The target is a DUF5333 domain-containing protein from Jannaschia.

Target sequence: MTNRLSLATAAAFALAMTLGQAAAADRYDALRADPQISNGVLVAAIGDLIRDNCPAIGERRARSLLMLNSLVSRARTLGYSVGEIRAYVDDDAEKDRVKAEARRWLSQQGASAGDPASICRLAQREIAAGSTIGRLMYEK

Starting minibinder sequence: QEDEELNINGDPEELAPLAVLLFPHYGEDDDDEEPDEEDAEGLDEEALAKLRETIRLTKEAMEEAAAA

The two are predicted to dock like this:
Amino acid sequence: MTNRLSLATAAAFALAMTLGQAAAADRYDALRADPQISNGVLVAAIGDLIRDNCPAIGERRARSLLMLNSLVSRARTLGYSVGEIRAYVDDDAEKDRVKAEARRWLSQQGASAGDPASICRLAQREIAAGSTIGRLMYEK
Amino acid sequence: QEDEELNINGDPEELAPLAVLLFPHYGEDDDDEEPDEEDAEGLDEEALAKLRETIRLTKEAMEEAAAA
Repeated sequence: MTNRLSLATAAAFALAMTLGQAAAADRYDALRADPQISNGVLVAAIGDLIRDNCPAIGERRARSLLMLNSLVSRARTLGYSVGEIRAYVDDDAEKDRVKAEARRWLSQQGASAGDPASICRLAQREIAAGSTIGRLMYEK
Repeated sequence: QEDEELNINGDPEELAPLAVLLFPHYGEDDDDEEPDEEDAEGLDEEALAKLRETIRLTKEAMEEAAAA
């Protein structure tokens, strides 16, 4: 039963290869890390800030819902239920983080909530460029 | 195969509450339920029906929230 003396040498070799340590996971880490979902949520938050400050800008309703559908489809592929997706989107800490990111993006573009005209000019530029944000908006 | 490319395949009753959360200005500027033809281009009949229903439900949810 204990006749195999050669077993000891193989164990030392295996220690060098995989020291991967699973990061402590928040249940929504996959949603937060996903480029499609994180970008879509950010785009929605930017559009919200624009429309808060620029009444001349309207929302393309169909395109907004098509984007939402694609985000939900992606989140379901990652294993989340609709209820979990709703909880993630409605979470106060996540909403604050995304809104801060959206304000930072606006600032990087030369716009701010304290200067509504700058936000309107940014929206017009995004529409003219056909950017991801601009495709969800129109000039009234 | 076409249903998978450019489609709205989610349940309108599930999508509408999410739309209220993500697009708080939804529908403020438009009173009809018909999507612009350009924006709905490429959707098949089933997807277009779902889109129309989702628009209607989202608008109803927004109105209920505003009345509360």

Every structure and every effect on binding here was predicted by computer rather than measured.

## Design 1

We begin with L22E and H25E. The binder's Leu22 rested on target Ala44 and Val89, while His25 hydrogen-bonded to Asp48 and Asp52. Our model estimated that the pair greatly diminished binding. The binder shifted, Glu22 lost Val89, and Glu25 faced Asp52, suggesting both poorer packing and charge repulsion.

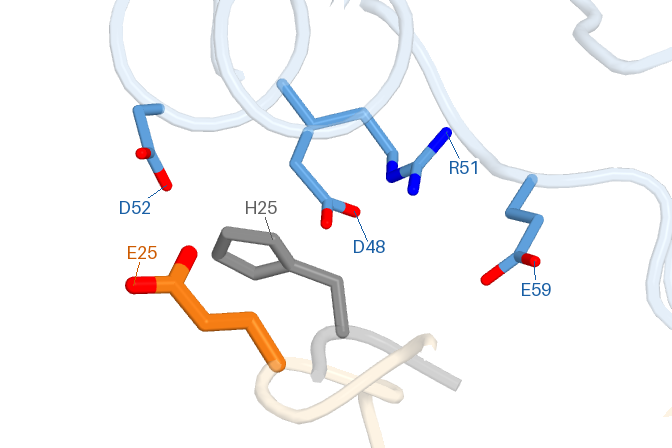
H25E, old side chain gray and new orange, with target Asp48, Arg51, Asp52 and Glu59 in blue. Throughout, dashed lines are the polar contacts of just the one model drawn; only those that persist from model to model count as bonds in the text.

## Design 2

Next came L15M, L18Y and D32S. In the binder's first helix, Leu15 touched target Leu68, Asn69 and Val72, and Leu18 touched Leu68, Ile85 and Arg86; loop residue Asp32 paired with target Arg61. The predicted effect on binding was strongly negative. The binder could not be placed reliably, leaving no contacts to explain why.

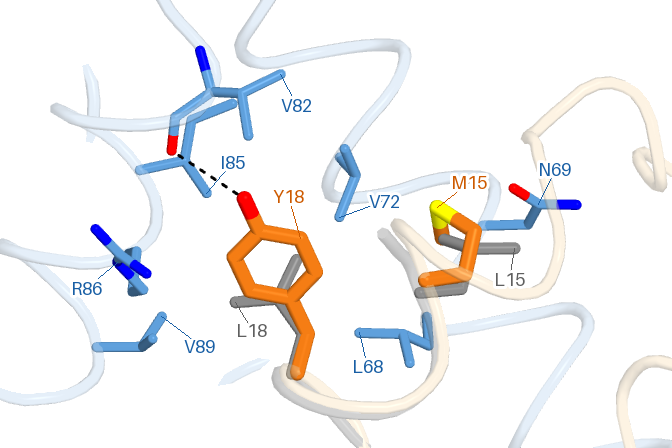
L18Y and L15M near target Leu68, Val72, Ile85 and Arg86.

## Design 3

G10I and D30E changed two loop residues: Gly10, whose backbone bonded to target Asn69, and Asp30, which paired with target Arg61. Modelled binding stayed about level, so the parent remained. Ile10 reached target Val72 and Glu30 kept the salt bridge, but binder Leu15 lost Val72, perhaps offsetting the gain.

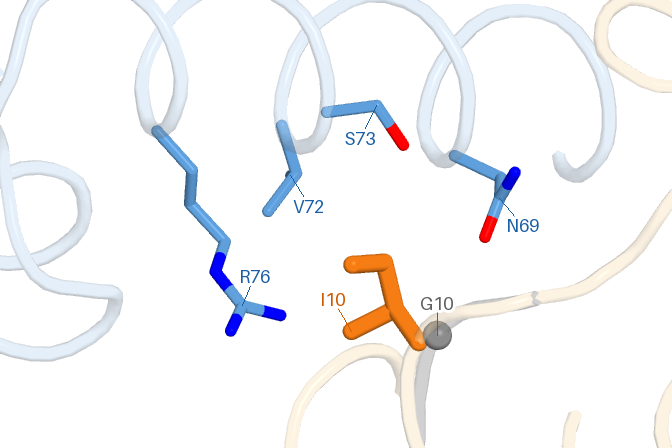
G10I beside target Asn69, Val72, Ser73 and Arg76.

## Design 4

Now consider F23I and H25W, in the loop after the first helix. Phe23 lay against target Ala44, Ser64 and Met67, and His25 bonded to target Asp48 and Asp52. These changes weakened predicted affinity. Both new side chains found other packing, but tryptophan made none of histidine's hydrogen bonds, a plausible cost.

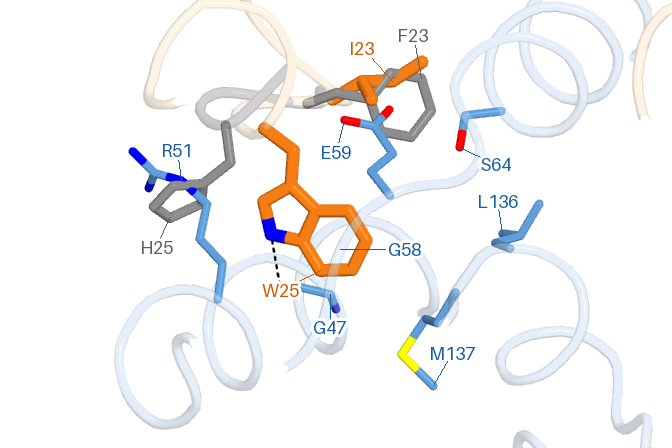
H25W and F23I near target Arg51, Glu59, Ser64 and Met137.

## Design 5

Two changes were made near the binder's N-terminus: Q1N and I8M. Gln1 had no lasting partner, while Ile8 touched target Leu66 and Asn69. The computed outcome was an improvement in binding, and this became the parent. Asn1 stayed free and Met8 kept the same neighbours. Flexible methionine may have fitted them better, though the contacts don't settle it.

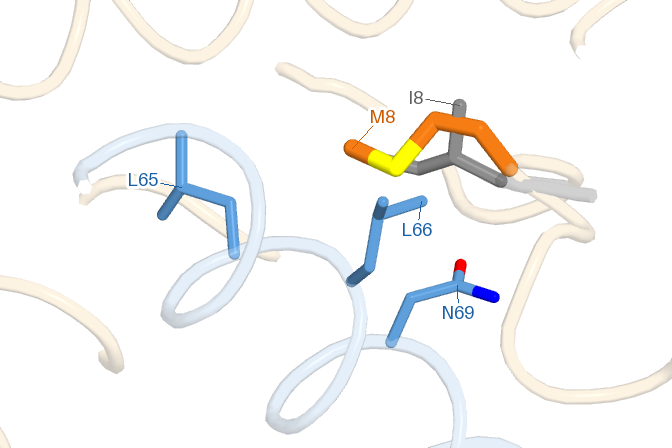
I8M beside target Leu65, Leu66 and Asn69.

## Design 6

N9D and G10I replaced adjacent loop residues, both hydrogen-bonded to target Asn69. Our model estimated that binding was essentially unchanged, and neither was kept. Asp9 added a bond to target Ser73, and Ile10 settled against Asn69, Val72 and Ser73. Extra contacts, it seems, did not guarantee a gain.

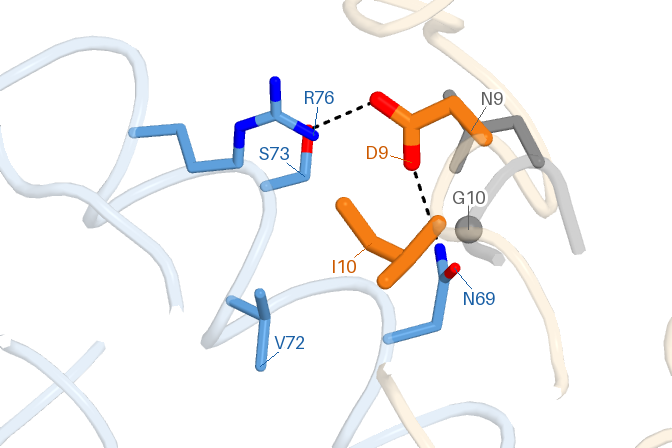
G10I and N9D with target Asn69, Val72, Ser73 and Arg76.

## Design 7

Here G10I came with V20A and Y26F. Gly10 bonded to target Asn69, Val20 in the first helix had no regular contact, and loop residue Tyr26 leaned on target Arg61 and Leu65. The effect on predicted binding was positive, and all three were carried forward.

Ile10 packed against target Asn69, Val72 and Arg76, Ala20 stayed clear, and Phe26 kept tyrosine's partners. Losing a hydroxyl may have suited that partly greasy surface. G10I had appeared in two neutral designs, but no change was isolated here.

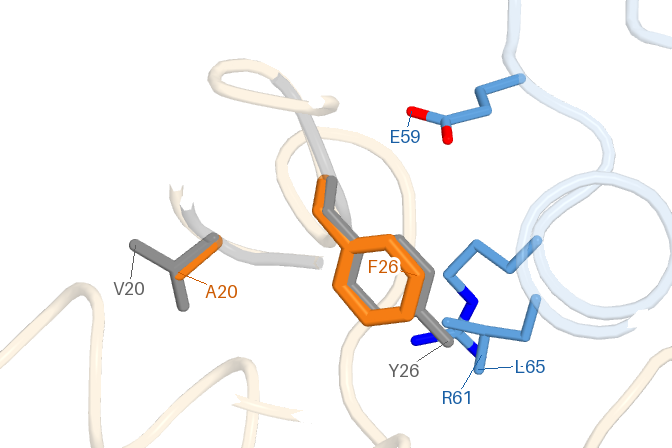
Y26F and V20A with target Glu59, Arg61 and Leu65.

## Design 8

L15A shortened the helical leucine lying on target Leu68, Asn69 and Val72, while F26Y restored the hydroxyl beside target Arg61 and Leu65. Modelled binding went down sharply. Ala15 only grazed Leu68, whereas Tyr26 kept its partners, making lost hydrophobic packing the likelier cause.

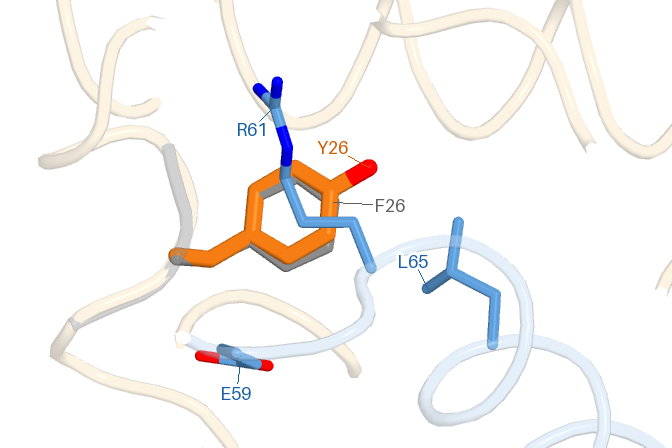
F26Y beside target Glu59, Arg61 and Leu65.

## Design 9

L15F enlarged that same leucine, and L51V trimmed a third-helix residue touching target Ala62 and Leu65. Together they greatly weakened predicted affinity. Phe15 lost target Leu68, Val51 lost Leu65, and binder Asn9 lost its hydrogen bonds. The ring may have fitted poorly and disturbed the nearby loop.

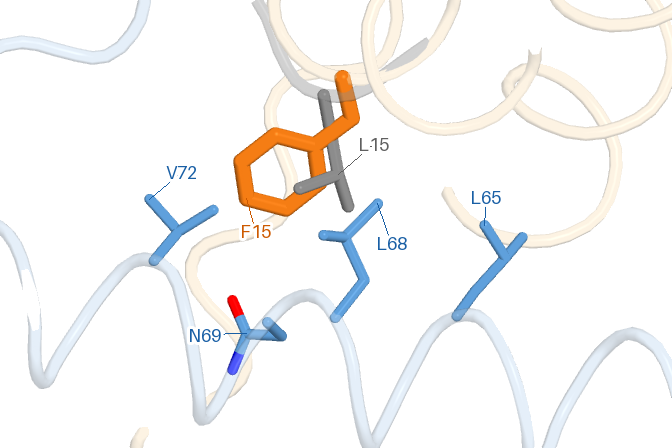
L15F among target Leu65, Leu68, Asn69 and Val72.

## Design 10

The binder next received D29T and L51S. Loop residue Asp29 formed salt bridges with target Arg51 and Lys140, and Leu51 covered target Ala62 and Leu65. The outcome was a decline in computed binding. Thr29 held no steady contact and Ser51 only brushed its neighbours, so lost charge pairing and lost packing could both have mattered.

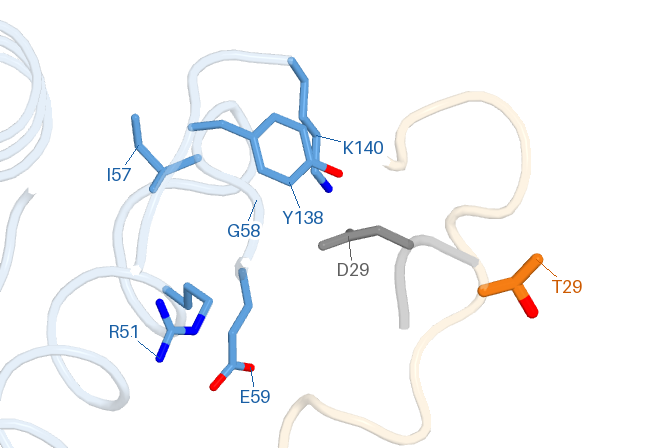
D29T near target Arg51, Glu59 and Lys140.

## Design 11

N9K and L43V both fell in loops. Asn9 hydrogen-bonded to target Asn69 and Ser73, while Leu43 skimmed target Leu66. Our model estimated that the changes diminished binding. Val43 made similarly faint contact, but Lys9 retained only the backbone bond, which points toward the missing side-chain bonds.

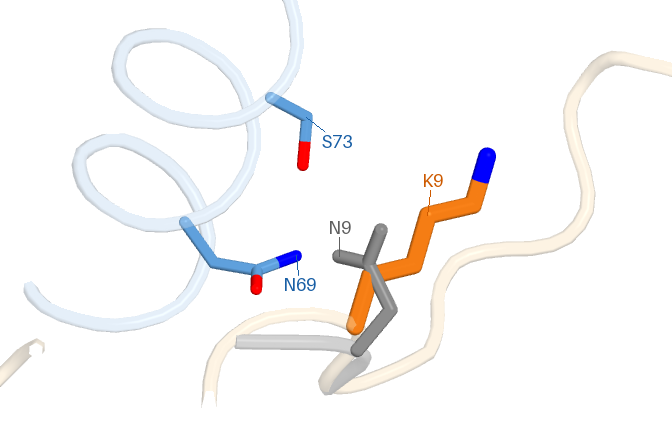
N9K beside target Asn69 and Ser73.

## Design 12

Then came F26Q, G27Q and T54W. Phe26 sat on target Arg61 and Leu65, neighbouring Gly27 scarcely reached Arg61, and Thr54, in the third helix, touched Leu65. The predicted effect on binding was negative. Gln26 traded Leu65 for hydrogen bonds to target Glu59 and Arg61, and Gln27 found no partner. Trp54 spread onto target Leu66 and Asn69, possibly crowding out binder Met8, which lost both.

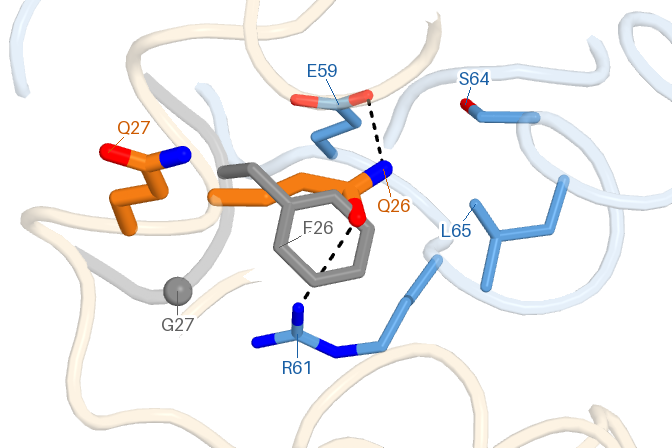
F26Q and G27Q with target Glu59, Arg61, Ser64 and Leu65.

## Design 13

L6N and N7T altered the opening loop, where Leu6 lightly touched target Leu66 and Asn7's backbone bonded to target Asn69. Modelled binding stayed roughly put, and the parent was retained. Asn6 had no stable contact, and Thr7 kept the backbone bond, so these side chains probably contributed little.

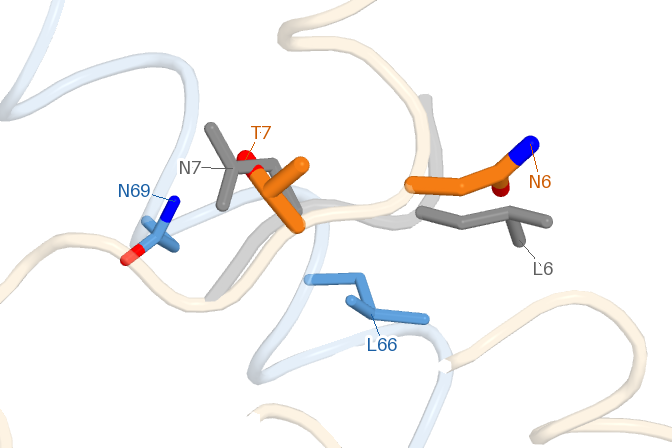
N7T and L6N near target Leu66 and Asn69.

## Design 14

Take N7A, I10Y and H25W together. Asn7 and Ile10 made backbone bonds to target Asn69, and His25 bonded to target Asp48, Arg51 and Asp52. This combination left predicted affinity much weaker. Ala7 kept its bond, but Tyr10 and Trp25 packed without theirs, and binder Asn9 lost its side-chain bonds. Aromatic bulk apparently could not replace those polar contacts.

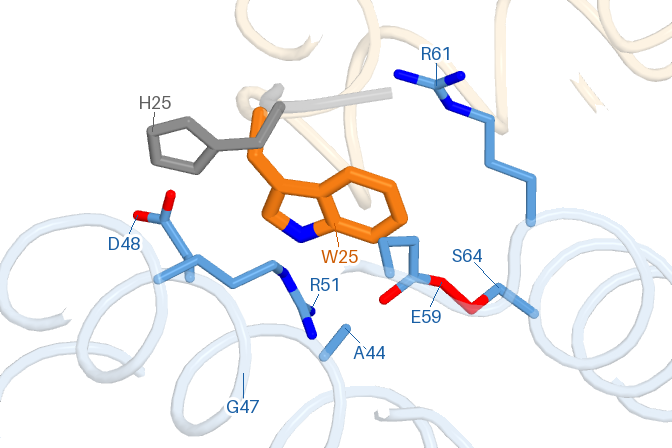
H25W among target Asp48, Arg51, Glu59 and Ser64.

## Design 15

P24E and P35R replaced two binder prolines. Pro24, in a loop, rested on target Asp48, and Pro35, in the second helix, just reached target Ala62. The computed outcome for binding was an improvement, and both changes joined the parent.

Glu24 gained a salt bridge to target Lys99 and a backbone bond to Asp48. Arg35 lay against target Tyr138, and binder Asp36 paired with target Arg61. These gains presumably outweighed the like charges introduced near target Asp48, Asp52 and Arg60.

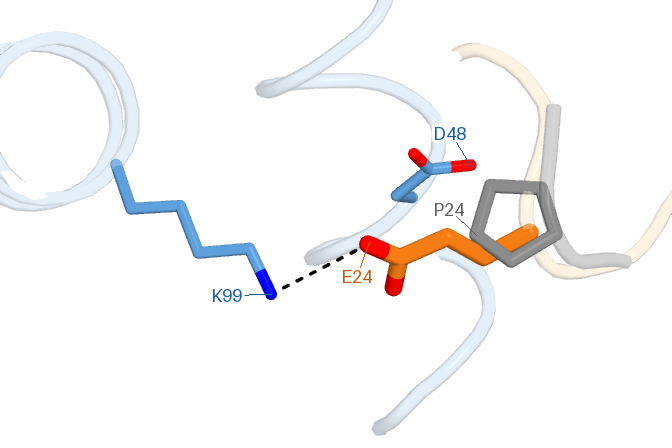
P24E with target Asp48 and Lys99.

## Design 16

M8I, E24P and R35I changed the methionine on target Leu66 and Asn69, the glutamate paired with target Lys99, and the arginine on target Tyr138. Our model estimated that binding fell steeply. Ile8 kept its neighbours, but Pro24 lost the salt bridge and, having no backbone NH to donate, perhaps could not keep the Asp48 bond. Ile35 left Tyr138. Undoing those contacts was the likely cost.

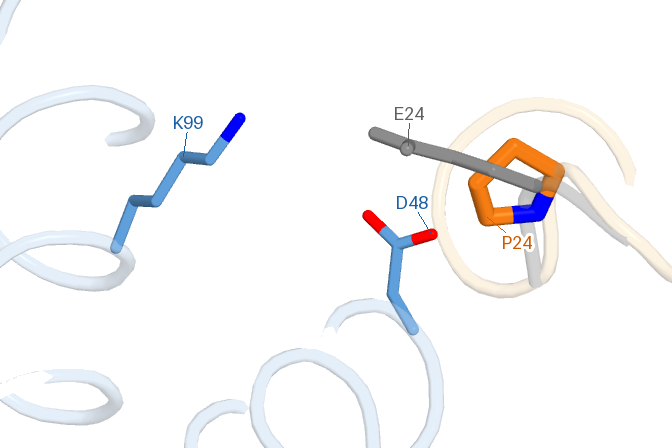
E24P with target Asp48 and Lys99.

## What the predictions favored

Design 15 was the best overall, with predicted binding far better than the start. It carried Q1N, I8M, G10I, V20A, P24E, Y26F and P35R.

Final sequence: NEDEELNMNIDPEELAPLAALLFEHFGEDDDDEERDEEDAEGLDEEALAKLRETIRLTKEAMEEAAAA

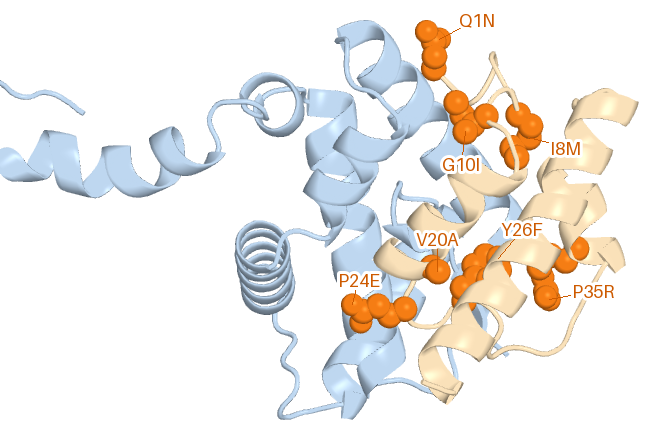
The final complex, with the target pale blue, the binder pale orange, and side chains that differ from the start as orange spheres.

So what did this target want? Changes always came in groups, so the lessons for single positions are inferences. The predictions favored a hydrophobic centre: binder leucines 15, 18, 21 and 22 along the target surface spanning Ala44, Leu68, Val72, Ile85 and Val89, with Phe23 alongside. Binder Phe26 and Leu51 covered target Leu65, and Met8 covered Leu66.

Around that centre, they favored matched polar groups. These were backbone bonds from binder positions 7 to 10 to target Asn69, a short hydrogen-bonding side chain at 9, and histidine at 25 beside target Asp52. Acidic side chains suited binder position 24, facing Lys99, position 29, facing Arg51 and Lys140, and positions 36 and 39, facing the target's Arg60, Arg61 and Arg63.

The predictions argued against shrinking binder Leu15 or Leu51, placing bulky rings at 10, 15, 18 or 54, making 22 or 26 strongly polar, putting lysine at 9, removing the charge at 24 or 29, and exchanging His25 for glutamate or tryptophan.